# Substitutions in a minibinder directed at HET-E-1

The binder covers a β-sheet surface and part of a neighbouring helix on vegetative incompatibility protein HET-E-1 from Ceratocystis lukuohia. Small and hydrophobic residues line this surface, with acidic side chains at its margins.

Target sequence: MPPQTWLSKEEETKRHQAEVENTLPGTLVAYSDGSKDASGNAGAGWAIIEDGATREVYHIALGKWMEVADADAVGALEATKRATACEGAREIRLCLDNRGVVDRLRNAATKNSTSEESVDETRRILKVWADKTPGRLARVL

Starting binder, 74 residues: MPSRRDWVRLPPPLTMLLVKIAAHLGMPSGGETAREVFRRLAEILTPEREAELREKFGREDFDALLAIMEEAVR

All structures and changes in binding described here are computed, and none has been confirmed by experiment.

The binder's first helix lies across the sheet, while the flanking segments form backbone hydrogen bonds with target T54, R55, V57 and H59. Each step makes substitutions in the reference, the best binder up to that point, and is compared with it.

## 1. P13S + A22H + T33I + R40K

Put simply, these substitutions are predicted to make the binder hold less tightly. In the reference, helix 1 residues P13 and A22 rest against target Q17 and H59, respectively, while binder T33 and R40 make only glancing contacts. The variant cannot be placed reliably on the target, and no single substitution can be blamed. The starting design remains the reference.

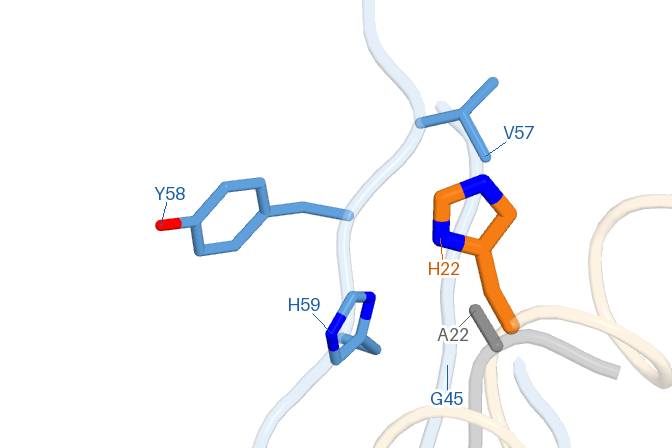
Close-up of A22H, with the old side chain in gray, the new one in orange and target G45, V57, Y58 and H59 in blue. In every panel, a dashed line is a polar contact in that particular model; the text follows the consensus of the predictions, so the two can differ.

## 2. V19T

Following V19T, the binder is expected to bind about as tightly as the reference. In helix 1, V19 sits against target S32, G45, W46 and A47. Threonine contacts target V57 instead, and nearby contacts are both gained and lost. Its similar size and branching may explain why the added hydroxyl is tolerated. Valine is retained.

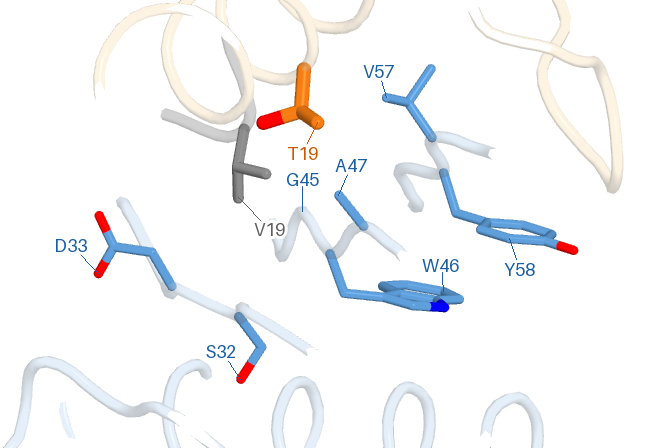
V19T with target S32, D33, G45, W46, A47, V57 and Y58.

## 3. E55R

After E55R, the predicted affinity is higher, and the variant becomes the reference. Neither side chain at this helix 3 position contacts the target steadily. Elsewhere, binder T15 gains contact with target Y31, and binder L10 loses contact with target T54. The charge reversal may suit the acidic site at a distance, but the contacts do not explain the gain.

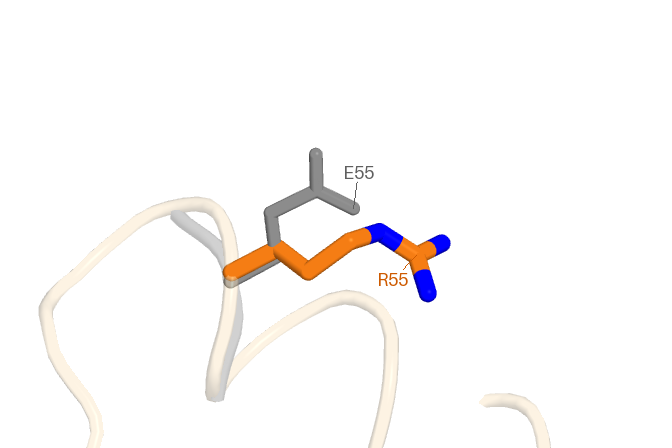
E55R, with no target residue near enough to be drawn.

## 4. R4A + W7I + P11S + T33P

This combination greatly weakens the computed affinity and is discarded. All four positions lie in binder loops. R4 originally forms salt bridges with target E50 and D51, and W7 lies against target E50, A53 and R55, whereas P11 and T33 only graze the surface. Losing the charge and the aromatic ring is plausibly costly, but the variant has no dependable bound structure and the effects cannot be separated.

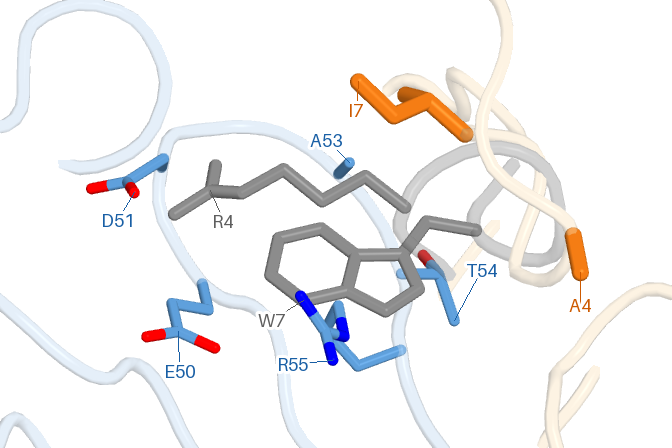
W7I and R4A with target E50, D51, A53, T54 and R55.

## 5. S29I

Introduced into the reference, S29I produces a predicted loss in binding and is not kept. The loop serine contacts target I60. Isoleucine instead lies against target V57, Y58 and H59 and forms a backbone hydrogen bond with H59. Contacts shift elsewhere too, with binder L18 leaving target V57, which suggests that the local gains disturb the seating of helix 1.

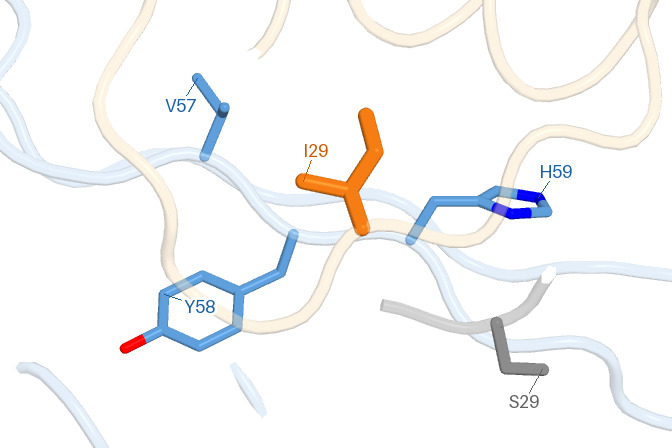
S29I with target V57, Y58 and H59, the old binder superimposed on the new pose.

## 6. G30P

G30P makes the modelled binder hold less tightly, so glycine stays. The backbone of this loop glycine hydrogen-bonds to that of target H59, whereas proline only brushes target Y58. Proline lacks an amide hydrogen and restricts backbone geometry, either of which could break the pairing.

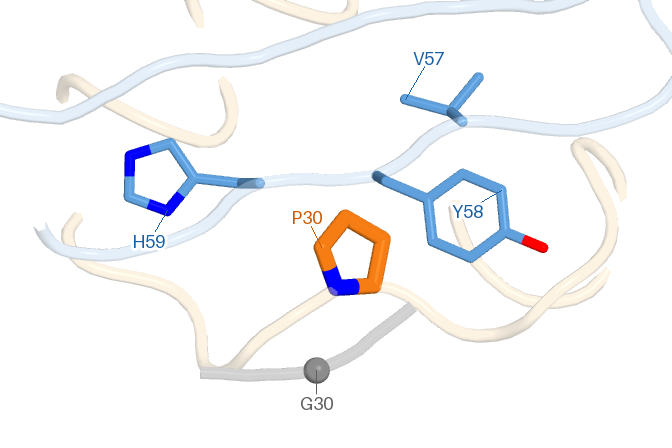
G30P with target V57, Y58 and H59, the old binder superimposed on the new pose.

## 7. T33L

Following T33L, binding is expected to be weaker, and the reference is unchanged. Both loop residues make only marginal contact with target R55 and E56. Farther away, binder A23 loses contact with target A44, hinting at a shift in helix 1, but the local contacts offer no explanation.

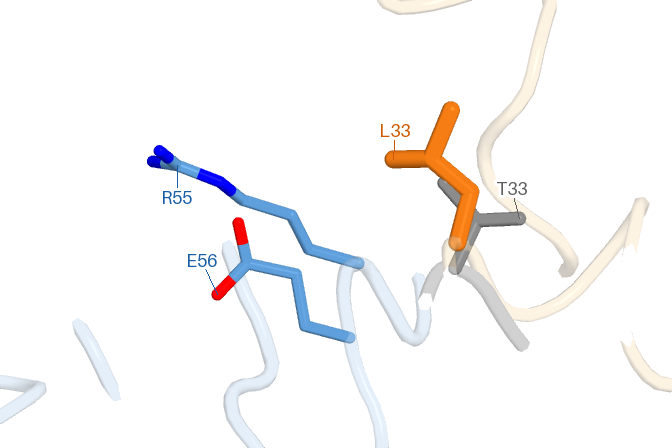
T33L with target R55 and E56.

## 8. A22V

After A22V, the computed affinity is higher, and the substitution is carried forward. In the reference, this helix 1 alanine scarcely reaches target H59, while valine packs against both V57 and H59. Its two extra carbons probably fill spare room over the strand. Binder M16 and A23 also gain contacts with target D97 and G34, respectively, and binder M27 pairs with the backbone of target A61.

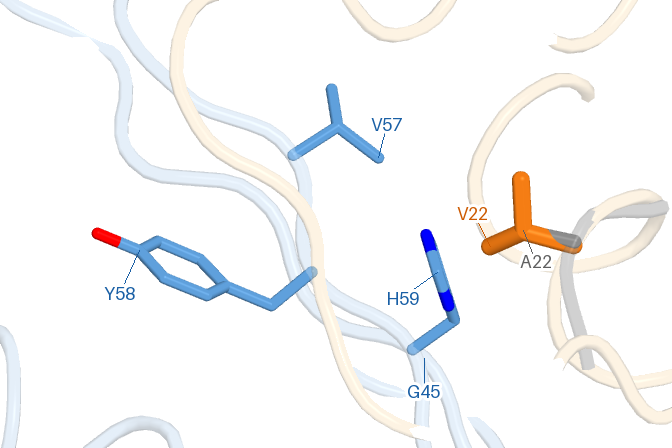
A22V with target G45, V57, Y58 and H59.

## 9. W7Y

W7Y sharply weakens the predicted affinity and is rejected. Tyrosine preserves this loop position's contacts with target E50, A53 and R55, adding contact with T54 and a hydrogen bond to E50. However, binder R9 loses its hydrogen bond to the target D51 backbone, and binder V22 and A23 lose packing. The larger indole may position the loop in a way that supports the wider interface.

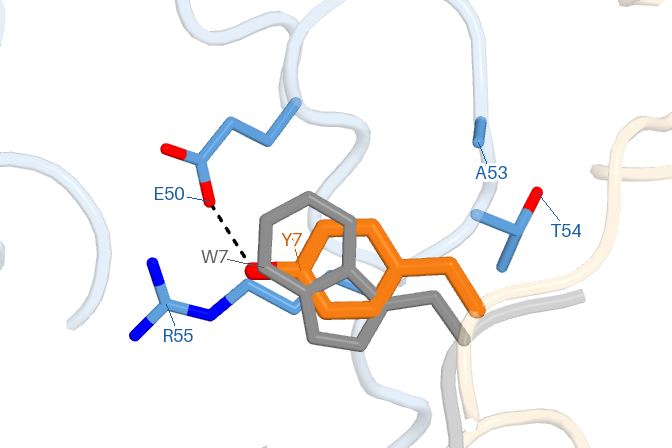
W7Y with target E50, A53, T54 and R55.

## 10. V19G

Introduced into the reference, V19G produces a large loss in modelled binding and is dropped. Valine here covers target Y31, S32, D33, G45, W46 and A47, and the glycine variant has no reliable placement. Since threonine is tolerated, the likely costs are lost side-chain volume and glycine's tendency to destabilize helices.

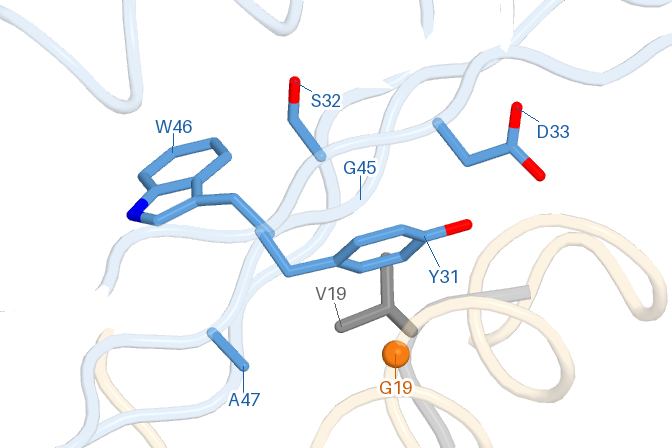
V19G with target Y31, S32, D33, G45, W46 and A47.

## 11. A23Q

In short, A23Q is predicted to make the binder hold far less tightly, so alanine stays. This helix 1 alanine fits against target G34 and A44. Glutamine reaches further, hydrogen-bonding to target S35 and the D33 backbone, but binder V19 loses contact with target S32 and D33. The longer side chain may prop the helix away from the sheet.

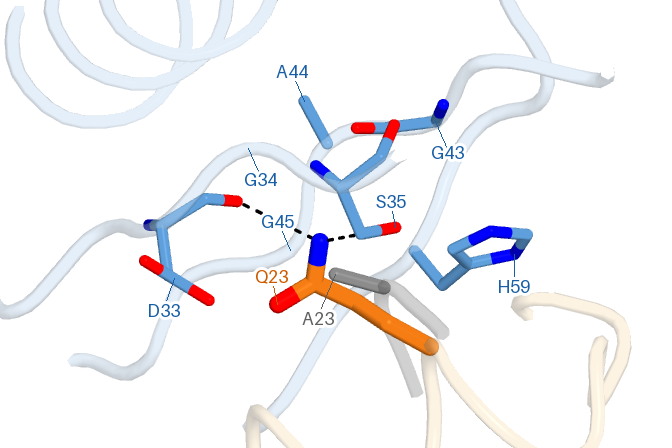
A23Q with target D33, G34, S35, G43, A44, G45 and H59.

## 12. K20Y

Following K20Y, the binder is expected to bind less tightly, and lysine is retained. From helix 1, K20 forms salt bridges with target D33 and D97. Tyrosine hydrogen-bonds to both, but a neutral hydroxyl probably complements two carboxylates less well than a positive charge does.

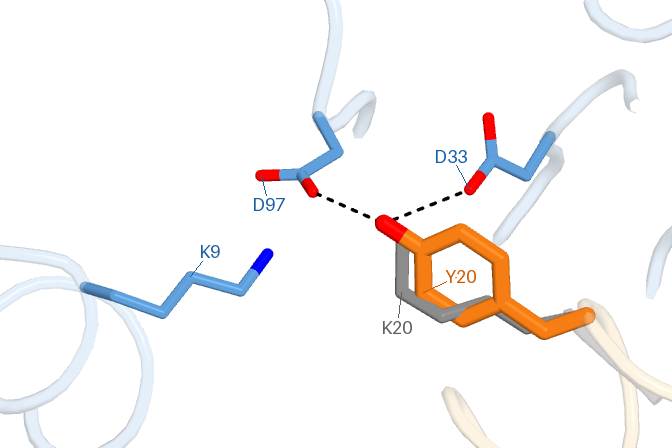
K20Y with target K9, D33 and D97.

## 13. G30N

After G30N, the predicted affinity is much lower, and the variant is set aside. Like proline, asparagine loses the backbone hydrogen bond to target H59 and only skims target Y58. Binder M16, L18 and A23 also lose contacts. Because asparagine has an amide hydrogen, the shared problem is more likely a loop conformation that favors glycine.

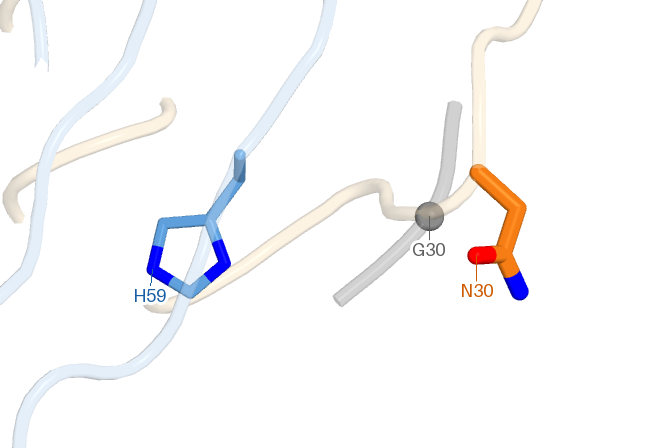
G30N with target H59.

## 14. E32M

E32M greatly weakens the computed affinity and is not adopted. Both loop residues form a backbone hydrogen bond with target V57, so the direct contacts do not account for the loss. Binder M16, V19 and A23 lose contact with target D97, D33 and G34, respectively, suggesting an indirect effect on helix 1.

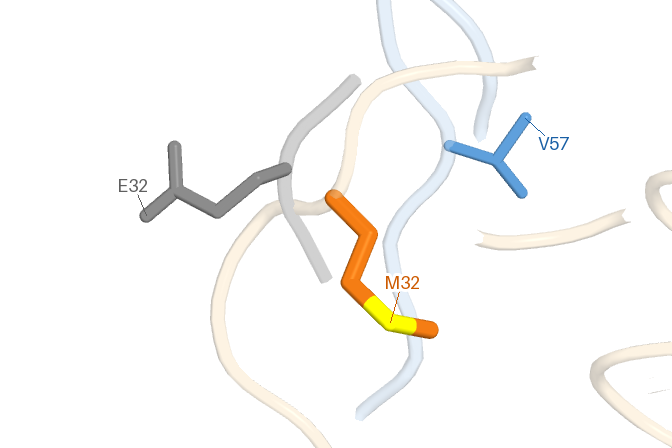
E32M with target V57.

## 15. A23L

Introduced into the reference, A23L produces a predicted loss in binding and is not kept. Where alanine meets target G34 and A44, leucine spreads over target D33, S35, G43, A44 and G45. As with glutamine, binder V19 loses target S32 and D33, and binder M16 loses target D97. The same disruption from polar and nonpolar residues points to size as the problem.

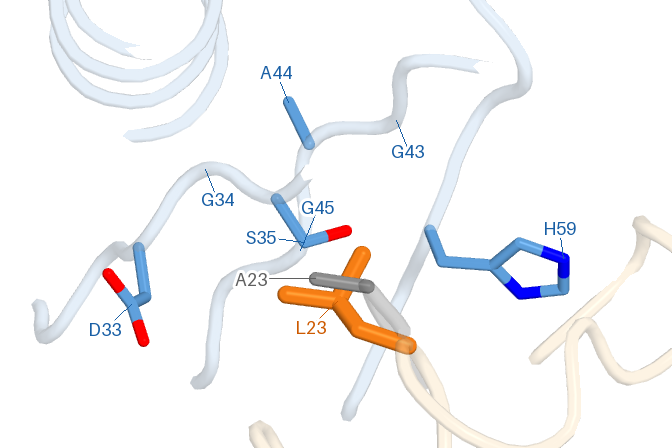
A23L with target D33, G34, S35, G43, A44, G45 and H59.

## 16. L25T + M27A + T33S + E70R

Together, these substitutions are predicted to make the binder hold more tightly, and all enter the reference. Binder positions 25 (helix 1) and 70 (helix 4) have no steady target contact before or after, and loop position 33 stays peripheral. M27A removes loop packing against target H59 and a backbone bond to target A61. The contacts thus leave the gain unexplained. E70R shifts charge in the same direction as E55R, but its contribution is not isolated.

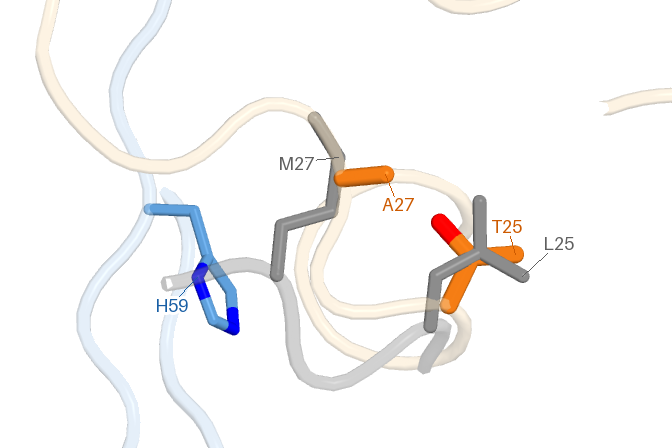
M27A and L25T with target H59.

## 17. P13N

Following P13N, binding is expected to stay about the same. Near the start of helix 1, proline touches target T13 and Q17, while asparagine makes no lasting contact. This packing therefore appears to contribute little. The reference keeps proline.

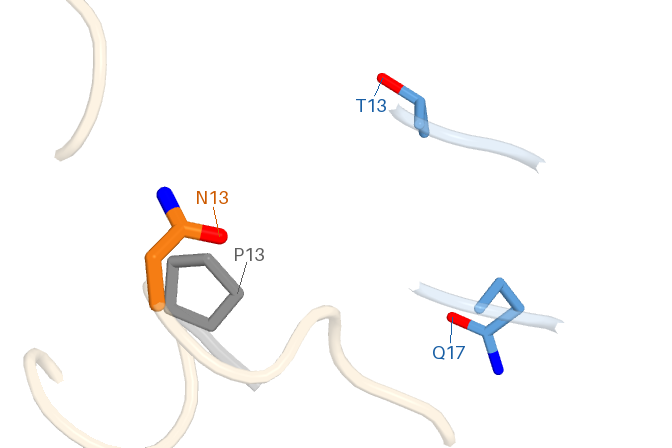
P13N with target T13 and Q17.

## 18. F38L

After F38L, the modelled affinity is higher, and the variant becomes the reference. Neither residue at this helix 2 position contacts the target steadily. Binder P12 and T15 gain packing against target Y31 and T54, respectively, and the binder P28 backbone regains a hydrogen bond to target H59, although binder R4 loses its salt bridge to target E50. The smaller side chain may act through the binder's internal packing.

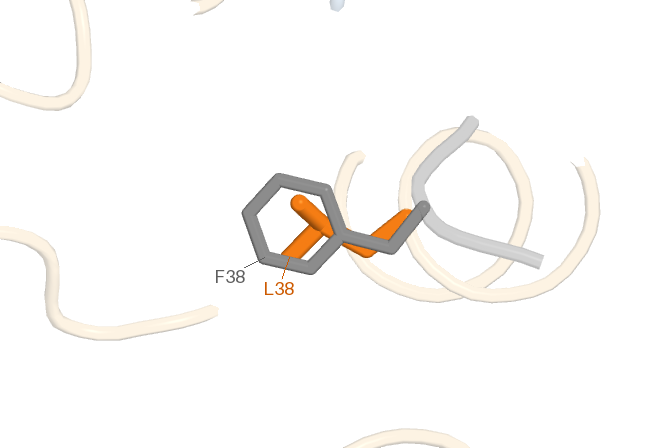
F38L, with no target residue near enough to be drawn.

## Final design and interface requirements

The best design carries A22V + L25T + M27A + T33S + F38L + E55R + E70R. It is predicted to bind far better than the starting binder, with a confidently modelled interface.

Final sequence: MPSRRDWVRLPPPLTMLLVKIVAHTGAPSGGESAREVLRRLAEILTPEREAELRRKFGREDFDALLAIMREAVR

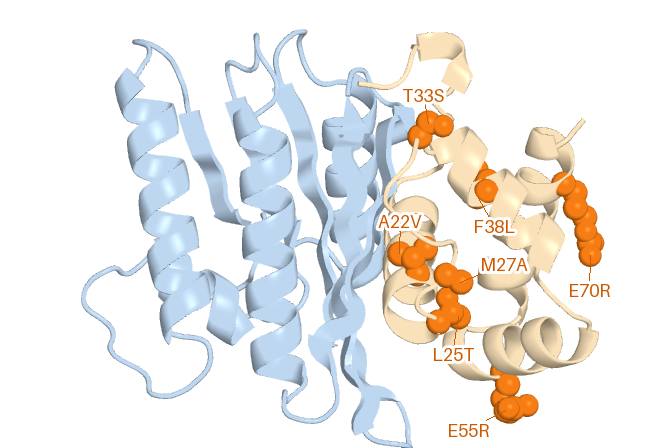
The final complex, with the target in pale blue, the binder in pale orange and side chains that differ from the start as orange spheres.

The predictions favor a binder helix seated closely on the target sheet. It needs a valine-sized residue at position 19, valine at 22 against target V57 and H59, a small residue at 23 beside target A44, and a positive charge at 20 for target D33 and D97. In the flanking binder segments, they favor tryptophan at 7, glycine at 30 and glutamate at 32, along with backbone pairing to target T54, R55 and V57. Away from the interface, arginine at binder position 55 and leucine at 38 also improve predicted binding.

The predictions disfavor bulk at binder position 23, removal of the side chain at 19, tyrosine at 7 or 20, and the larger or more hydrophobic residues tried singly at 29, 30, 32 and 33. New contacts at a substituted residue are a poor guide when they come at the expense of packing along helix 1.